Engineer: The target is odorant-binding protein 20 from Ditrysia: MGQDFIEICQIFFLDQVGHINEGIFVENHNVMCYIACIYKLTQAVKNNKLNLDLLIKQIDILYPTDMKEEVKKSVYACIHVQDNYDDMCEAIFYTTKCFYEFDPTYFIFA

The starting minibinder is: MSKRSKEENSRELKAHAELYLAQAEKFGGKKPTIEEMEETLKELLPDVDDDLIREVLREVMGV

In silico complex, binder last:
């Protein structure tokens, strides 16, 4: 049951998406759309872009007090990356990659 | 805006619960209790029925 969004987000090769938390961002459009789909499931996407206010709300509610501010720093630093892309999947992918590269210690992806 | 179906709410609850568990696993901190997860999901999704939240958490956490 914890694998339901693998089916919902239509990714069939777990090895392509199973190591994102370890900094392995496979540059495959299906992988990019998988990442976008996970953000859409958590309601962090508005108008085909990651929404800053929704991401901040998620962090404030889901993350421990001692981690919130560090995780927010990556969001503030990287949210603008998506403005360089017209394609939603690419925009969200490279923004997420920026979150990791900004601070790998505090990066979390489901 | 639009009314959310039970299935849509269930999918969103599961995604948030999995994210919460992923952050707990990565940082080696305290494993969240079902009560902590329930409180967190109620705050994120205040319009979602409490019984659905409990149902989803029972499934996700294996209780």
């Amino acid at each position: 049951m914890g694998q339901d969004f693998i089916e919902i987000c239509q990714i069939f090769f777990l090895d392509q998406v199973g190591h994102i938390n370890e900094g392995i961002f496979v540059e495959n459009h299906n992988v990019m759309c998988y990442i976008a789909c996970i953000y859409k499931l958590t309601q962090a996407v508005k108008n085909n872009k990651l929404n800053l206010d929704l991401l901040i709300k998620q962090i404030d509610i889901l993350y421990p007090t001692d981690m919130k501010e560090e995780v927010k720093k990556s969001v503030y630093a990287c949210i603008h990356v998506q403005d360089n892309y017209d394609d939603m999947c690419e925009a969200i992918f490279y923004t997420t990659k920026c979150f990791y590269e900004f601070d790998p210690t505090y990066f979390i992806f489901a | 805006m639009s009314k959310r179906s039970k299935e849509e709410n269930s999918r969103e609850l599961k995604a948030h619960a999995e994210l919460y568990l992923a952050q707990a696993e990565k940082f080696g901190g305290k494993k969240p209790t079902i009560e902590e997860m329930e409180e967190t999901l109620k705050e994120l999704l205040p319009d979602v029925d409490d019984d659905l939240i409990r149902e989803v958490l029972r499934e996700v956490m294996g209780v």

Analyst: All structures and outcomes here are predictions from computer models, not measurements.

Engineer: The first candidate is E12→L, on the binder's first helix, where the glutamate rests against target Q43. How does it fare?

Analyst: It ranks worse, so the starting design remains the parent. The model cannot place this binder with confidence. A nonpolar leucine may be a poor partner for the glutamine's polar amide.

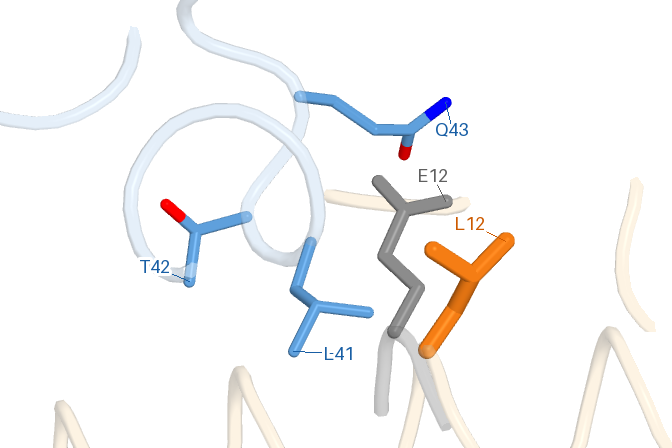
Binder E12→L near target L41, T42 and Q43, with the old side chain gray, the new one orange and the target's residues blue. Throughout, dashed lines are the polar contacts of just the one model drawn; the text goes by what most predictions agree on, which may be fewer bonds.

Engineer: What about Q23→H with L44→F? Binder Q23, on the first helix, touches target I108, and binder L44, on the second, touches target I61 and L62.

Analyst: The pair outperforms in silico and becomes the parent. H23 reaches target L62 and Y63 as well as I108, while F44 adds target Q58. Elsewhere, binder E12 gains a hydrogen bond to target Q43, and binder K26 loses one to target P104's backbone. The rings probably cover this largely hydrophobic surface more fully, though neither can be credited alone.

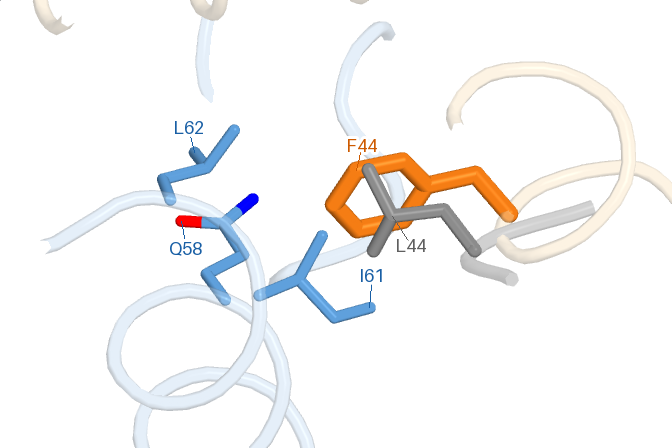
Binder L44→F beside target Q58, I61 and L62.

Engineer: Now take K14→Y, L19→W and H23→D, all on the first helix. K14 has no steady contact in this parent, L19 sits against target T42, L62 and A110, and H23 against target L62, Y63 and I108.

Analyst: That ranks far worse, with no reliable placement on the target. Tryptophan may crowd the leucine's site, and aspartate would bring charge to a nonpolar patch, but the three effects cannot be separated.

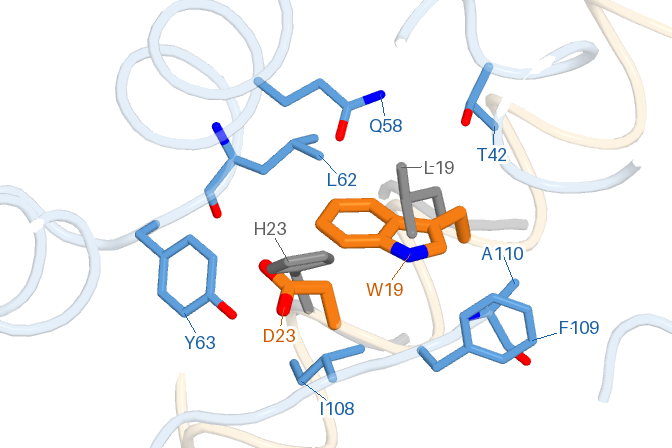
Binder L19→W and H23→D, laid onto the parent's pose, among target T42, Q58, L62, Y63, I108, F109 and A110.

Engineer: How about Y20→F, F27→W and F44→Y? Y20 touches target L62, F27 lies against target Y63, P64, M67, Y106 and I108, and F44 meets target Q58, I61 and L62.

Analyst: This candidate underperforms in silico. F20 and W27 keep the same partners, while Y44 loses target L62. The added hydroxyl may shift that ring off its hydrophobic seat, although either of the other substitutions could be responsible.

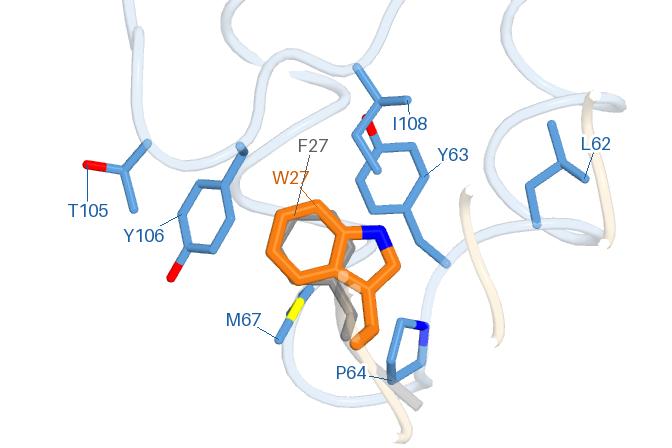
Binder F27→W with target L62, Y63, P64, M67, T105, Y106 and I108.

Engineer: Suppose we combine H23→Q and F44→A. Both rings touch target L62, with H23 also on target Y63 and I108, and F44 on target Q58 and I61.

Analyst: The ranking is far worse, and the predicted pose becomes uncertain. The starting design docks with glutamine at binder position 23, so I suspect the packing lost with the tiny alanine, though that substitution is not isolated.

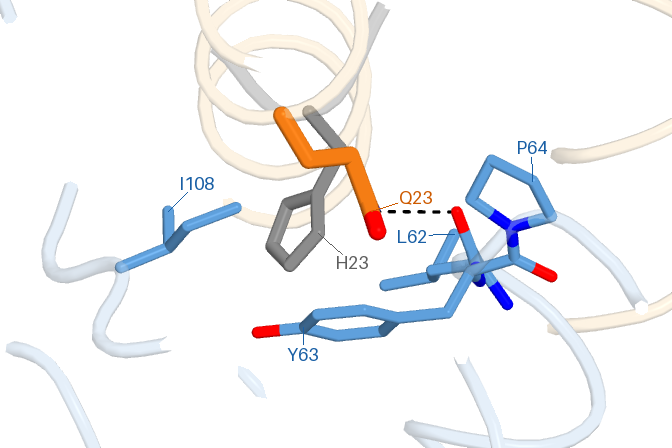
Binder H23→Q near target L62, Y63, P64 and I108.

Engineer: What does E43→K do? That second-helix glutamate leans on target I61.

Analyst: It ranks better and is carried forward as the parent. The lysine also leans on I61, so the contacts don't explain the gain. Its long hydrocarbon stem may suit the isoleucine, or the charge reversal may help indirectly.

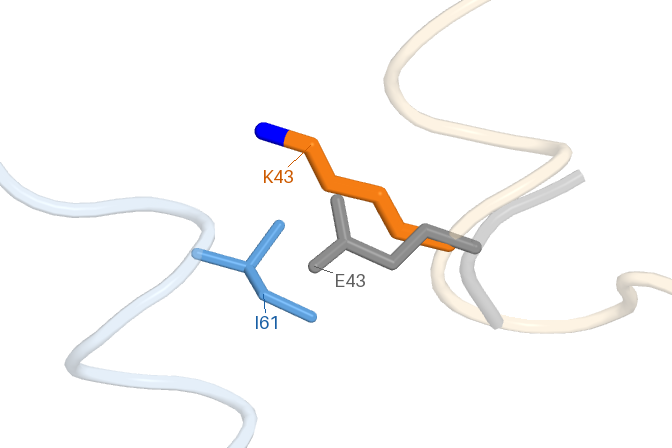
Binder E43→K beside target I61.

Engineer: And L45→V, in the loop after the second helix, where leucine only grazes target Q43?

Analyst: Valine ranks worse. It grazes Q43 too, but binder H16 loses its hydrogen bond to the backbone of target T42. A shorter, branched side chain may support the neighboring interface less well, though that lost bond need not be the cause.

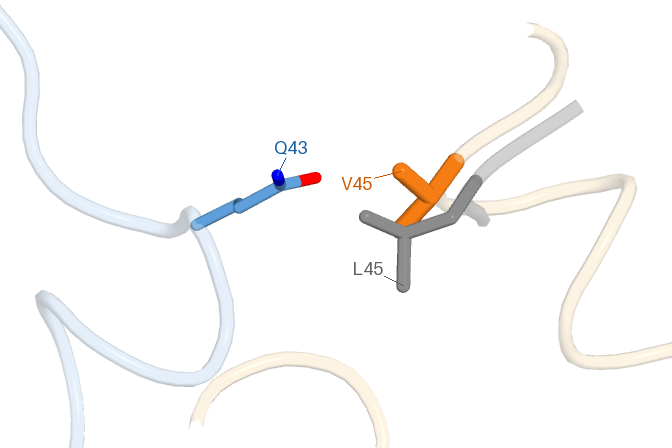
Binder L45→V near target Q43.

Engineer: Consider E12→W. In this parent, the glutamate hydrogen-bonds to target Q43.

Analyst: Tryptophan underperforms in silico by a wide margin. It contacts Q43 without the hydrogen bond, and binder K26 loses its bond to target T105's backbone. Together with the leucine result, this suggests that the site prefers a polar side chain to a hydrophobic one.

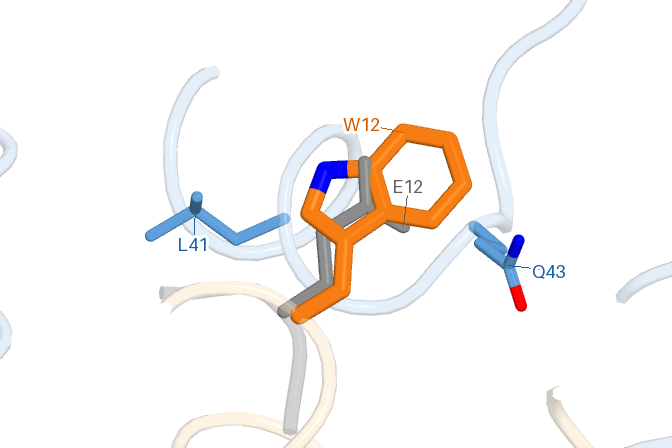
Binder E12→W beside target L41 and Q43.

Engineer: What happens with L19→K, replacing the leucine that nestles against target T42, L62 and A110?

Analyst: It ranks far worse, and no trustworthy pose emerges. The likely cost is burying a charge among mostly nonpolar neighbors, where it would shed water without gaining a compensating partner.

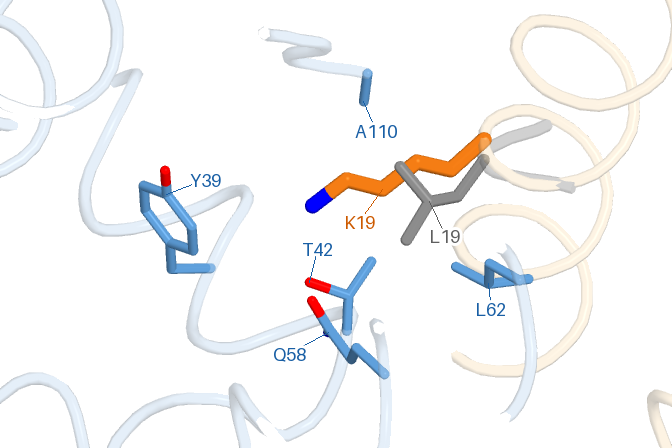
Binder L19→K, laid onto the parent's pose, among target Y39, T42, Q58, L62 and A110.

Engineer: How does H23→F compare, given that histidine touches target L62, Y63 and I108?

Analyst: Phenylalanine ranks worse. It keeps those neighbors, but binder K26 loses its bond to target T105's backbone, and binder F27 loses target Y106. The slightly larger ring may nudge the end of the helix out of place.

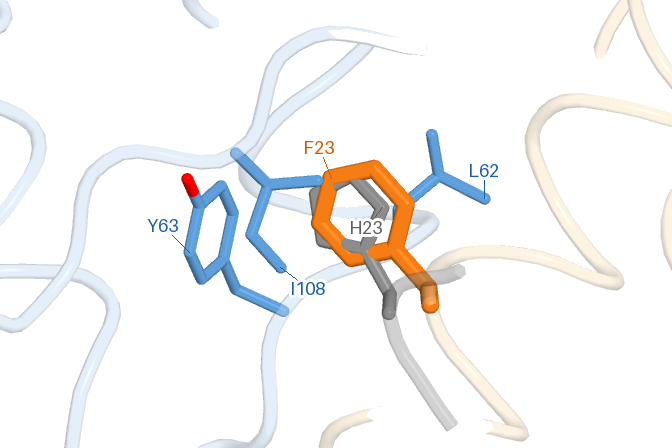
Binder H23→F against target L62, Y63 and I108.

Engineer: And H23→W, starting from those same histidine contacts?

Analyst: That one ranks far worse. W23 adds target P64, binder K26 bonds to P104's backbone on the target, and binder L19 reaches target Q58. However, binder F27 loses P64, and binder H16 loses both target Q43 and its bond to target T42. The bulky ring seems to gain contact by displacing its neighbors, which fits a site sized for histidine.

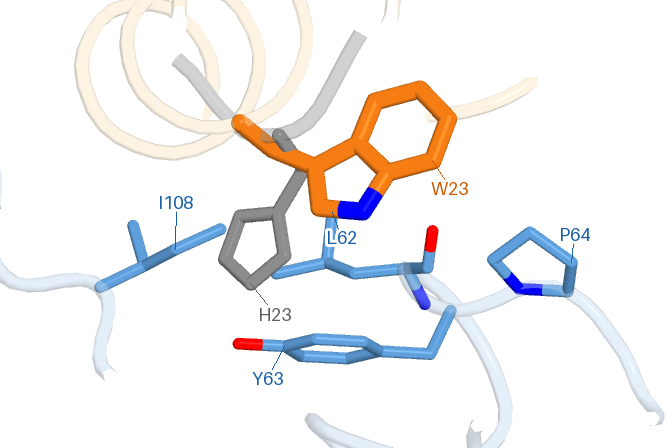
Binder H23→W with target L62, Y63, P64 and I108.

Engineer: Next is H16→L, on the first helix. Histidine touches target T42 and Q43 and hydrogen-bonds to T42's backbone.

Analyst: Leucine outperforms in silico, giving a new parent. It simply packs against T42, so the hydrogen bond appears dispensable. Leucine favors helices and is easier to bury than histidine, which may outweigh the loss.

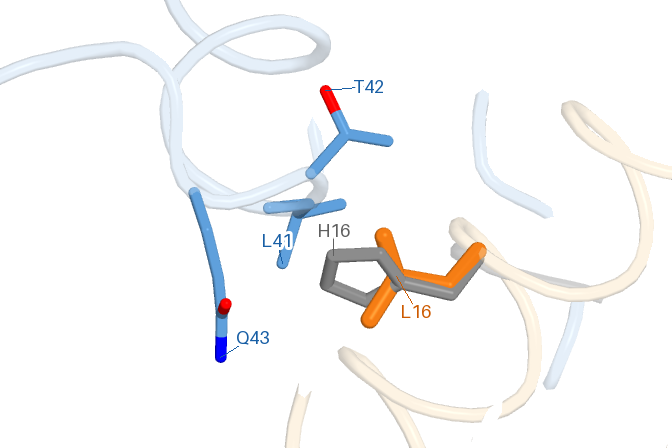
Binder H16→L beside target L41, T42 and Q43.

Engineer: What about K43→Y, where the binder's lysine rests on target I61?

Analyst: It underperforms in silico. The tyrosine moves to target K57, which binder F44 also picks up, and binder T40 meets target I61. Meanwhile, F44 loses target L62, binder L19 loses target A110, and binder K26 loses its bond to target T105. The binder appears to shift, trading central contacts for peripheral ones.

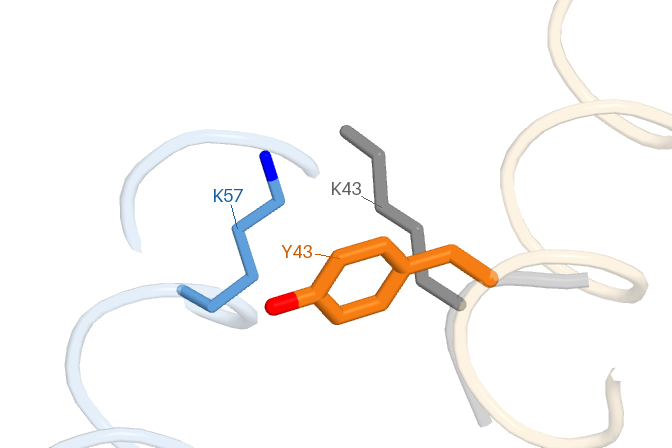
Binder K43→Y near target K57, with the old binder laid onto the new pose.

Engineer: Does K30→G matter? It is in the loop after the first helix, with no steady target contact.

Analyst: The ranking is about the same, so the parent stays. Glycine makes no lasting contact either, and the loop seems to tolerate the added flexibility.

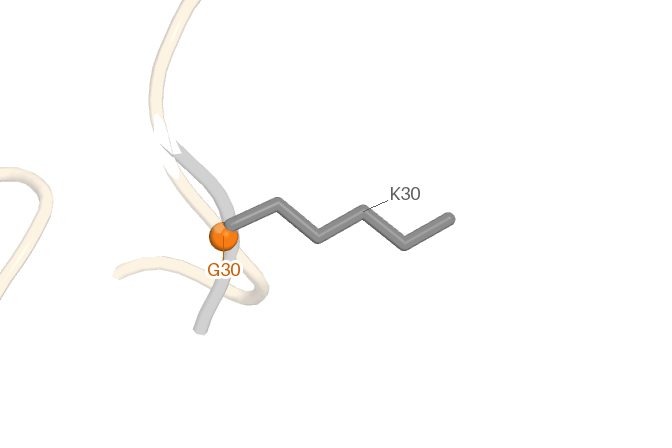
Binder K30→G, with no target residue close enough to draw.

Engineer: And A24→K, on the first helix, where alanine has no regular partner on the target?

Analyst: It ranks roughly level and is not kept. Lysine finds no partner either, presumably because this position points away from the interface.

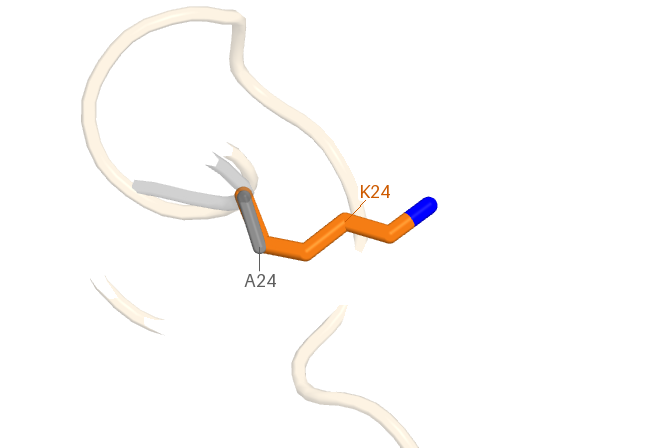
Binder A24→K, with no target residue near enough to show.

Engineer: K31→E reverses a loop charge that has no stable contact with the target. What follows?

Analyst: The ranking hardly moves, and the parent stands. The glutamate also stays clear of the target, so charge here probably matters little.

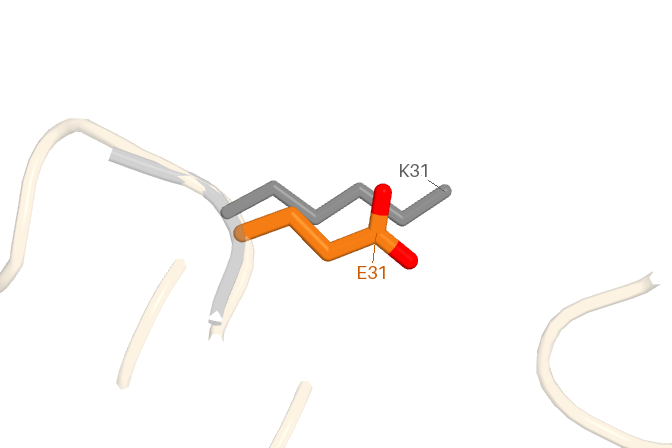
Binder K31→E, with no target residue within drawing range.

Engineer: How about E7→V, early in the first helix and without a persistent target contact?

Analyst: It ranks about even and is left behind. Valine gains no steady contact, and a hydrophobic group presumably offers little without a surface to cover.

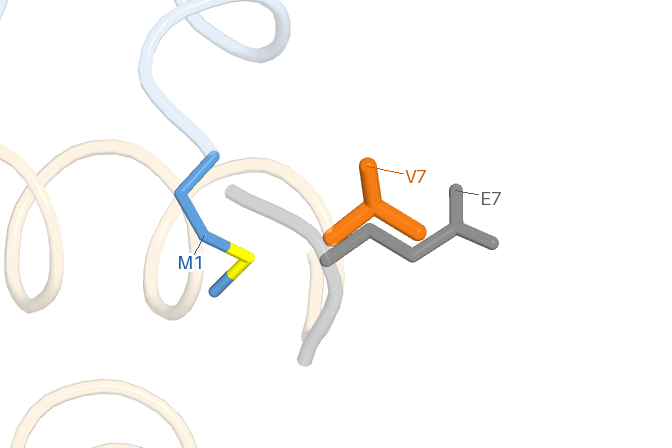
Binder E7→V near target M1.

Engineer: Take N9→I, R11→M and Y20→D together, all on the first helix. N9 has no steady contact, R11 touches target I8, and Y20 touches target L62.

Analyst: The combination ranks better and becomes the parent. M11 spreads across target D4, F5 and I8, binder I9 remains uninvolved, and D20 still touches L62. Binder K14 regains a salt bridge to target D4 that the starting design has, while binder E12 loses its bond to target Q43, so that bond is evidently not essential. Methionine's flexible, nonpolar chain plausibly suits F5 and I8, but no substitution here is isolated.

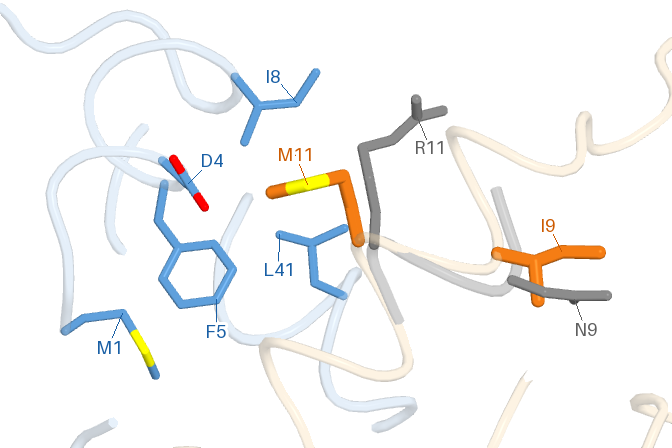
Binder R11→M and N9→I near target M1, D4, F5, I8 and L41.

Engineer: Which design is best overall?

Analyst: That parent, carrying N9→I, R11→M, H16→L, Y20→D, Q23→H, E43→K and L44→F. It ranks far better than the start, and its predicted interface is confident. Its sequence is: MSKRSKEEISMELKALAELDLAHAEKFGGKKPTIEEMEETLKKFLPDVDDDLIREVLREVMGV

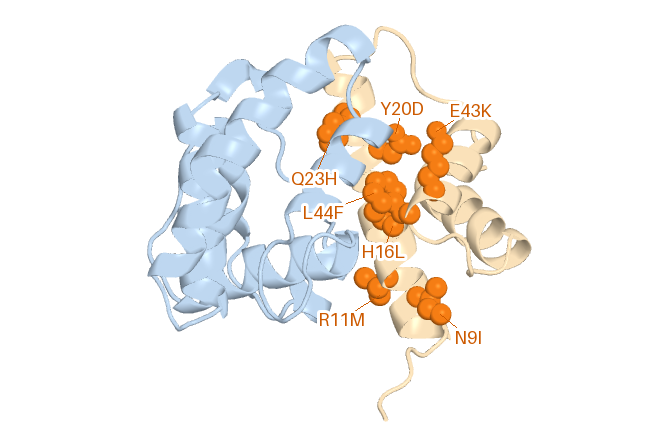
The whole final complex, with the target pale blue, the binder pale orange and side chains that differ from the start as orange spheres.

Engineer: What does this target want from a binder?

Analyst: The predictions favor closely fitted, largely nonpolar packing around target L62. Binder L19 covers target T42, Q58, L62 and A110, compact H23 fits against target L62, Y63 and I108, and F44 covers target Q58, I61 and L62. Beside them, aromatic F27 spans target Y63, P64, M67, Y106 and I108, while binder K26 hydrogen-bonds to the target backbone at T105 and F107.

Toward the other end of the first helix, they favor leucine at binder position 16, against target T42, and glutamate at 12. Binder M11, A15 and E18 gather around target F5, and binder K14 pairs with target D4, though their individual contributions are untested. At the binder's edge, lysine is preferred at 43 and leucine at 45.

The predictions argue against lysine at binder position 19, rings larger than histidine at 23, leucine or tryptophan at 12, and tyrosine at 43. Shrinking F44 to alanine also looks risky, though that evidence comes from a paired substitution. Binder positions 7, 24, 30 and 31 appear tolerant, but the substitutions tried there bring no predicted gain.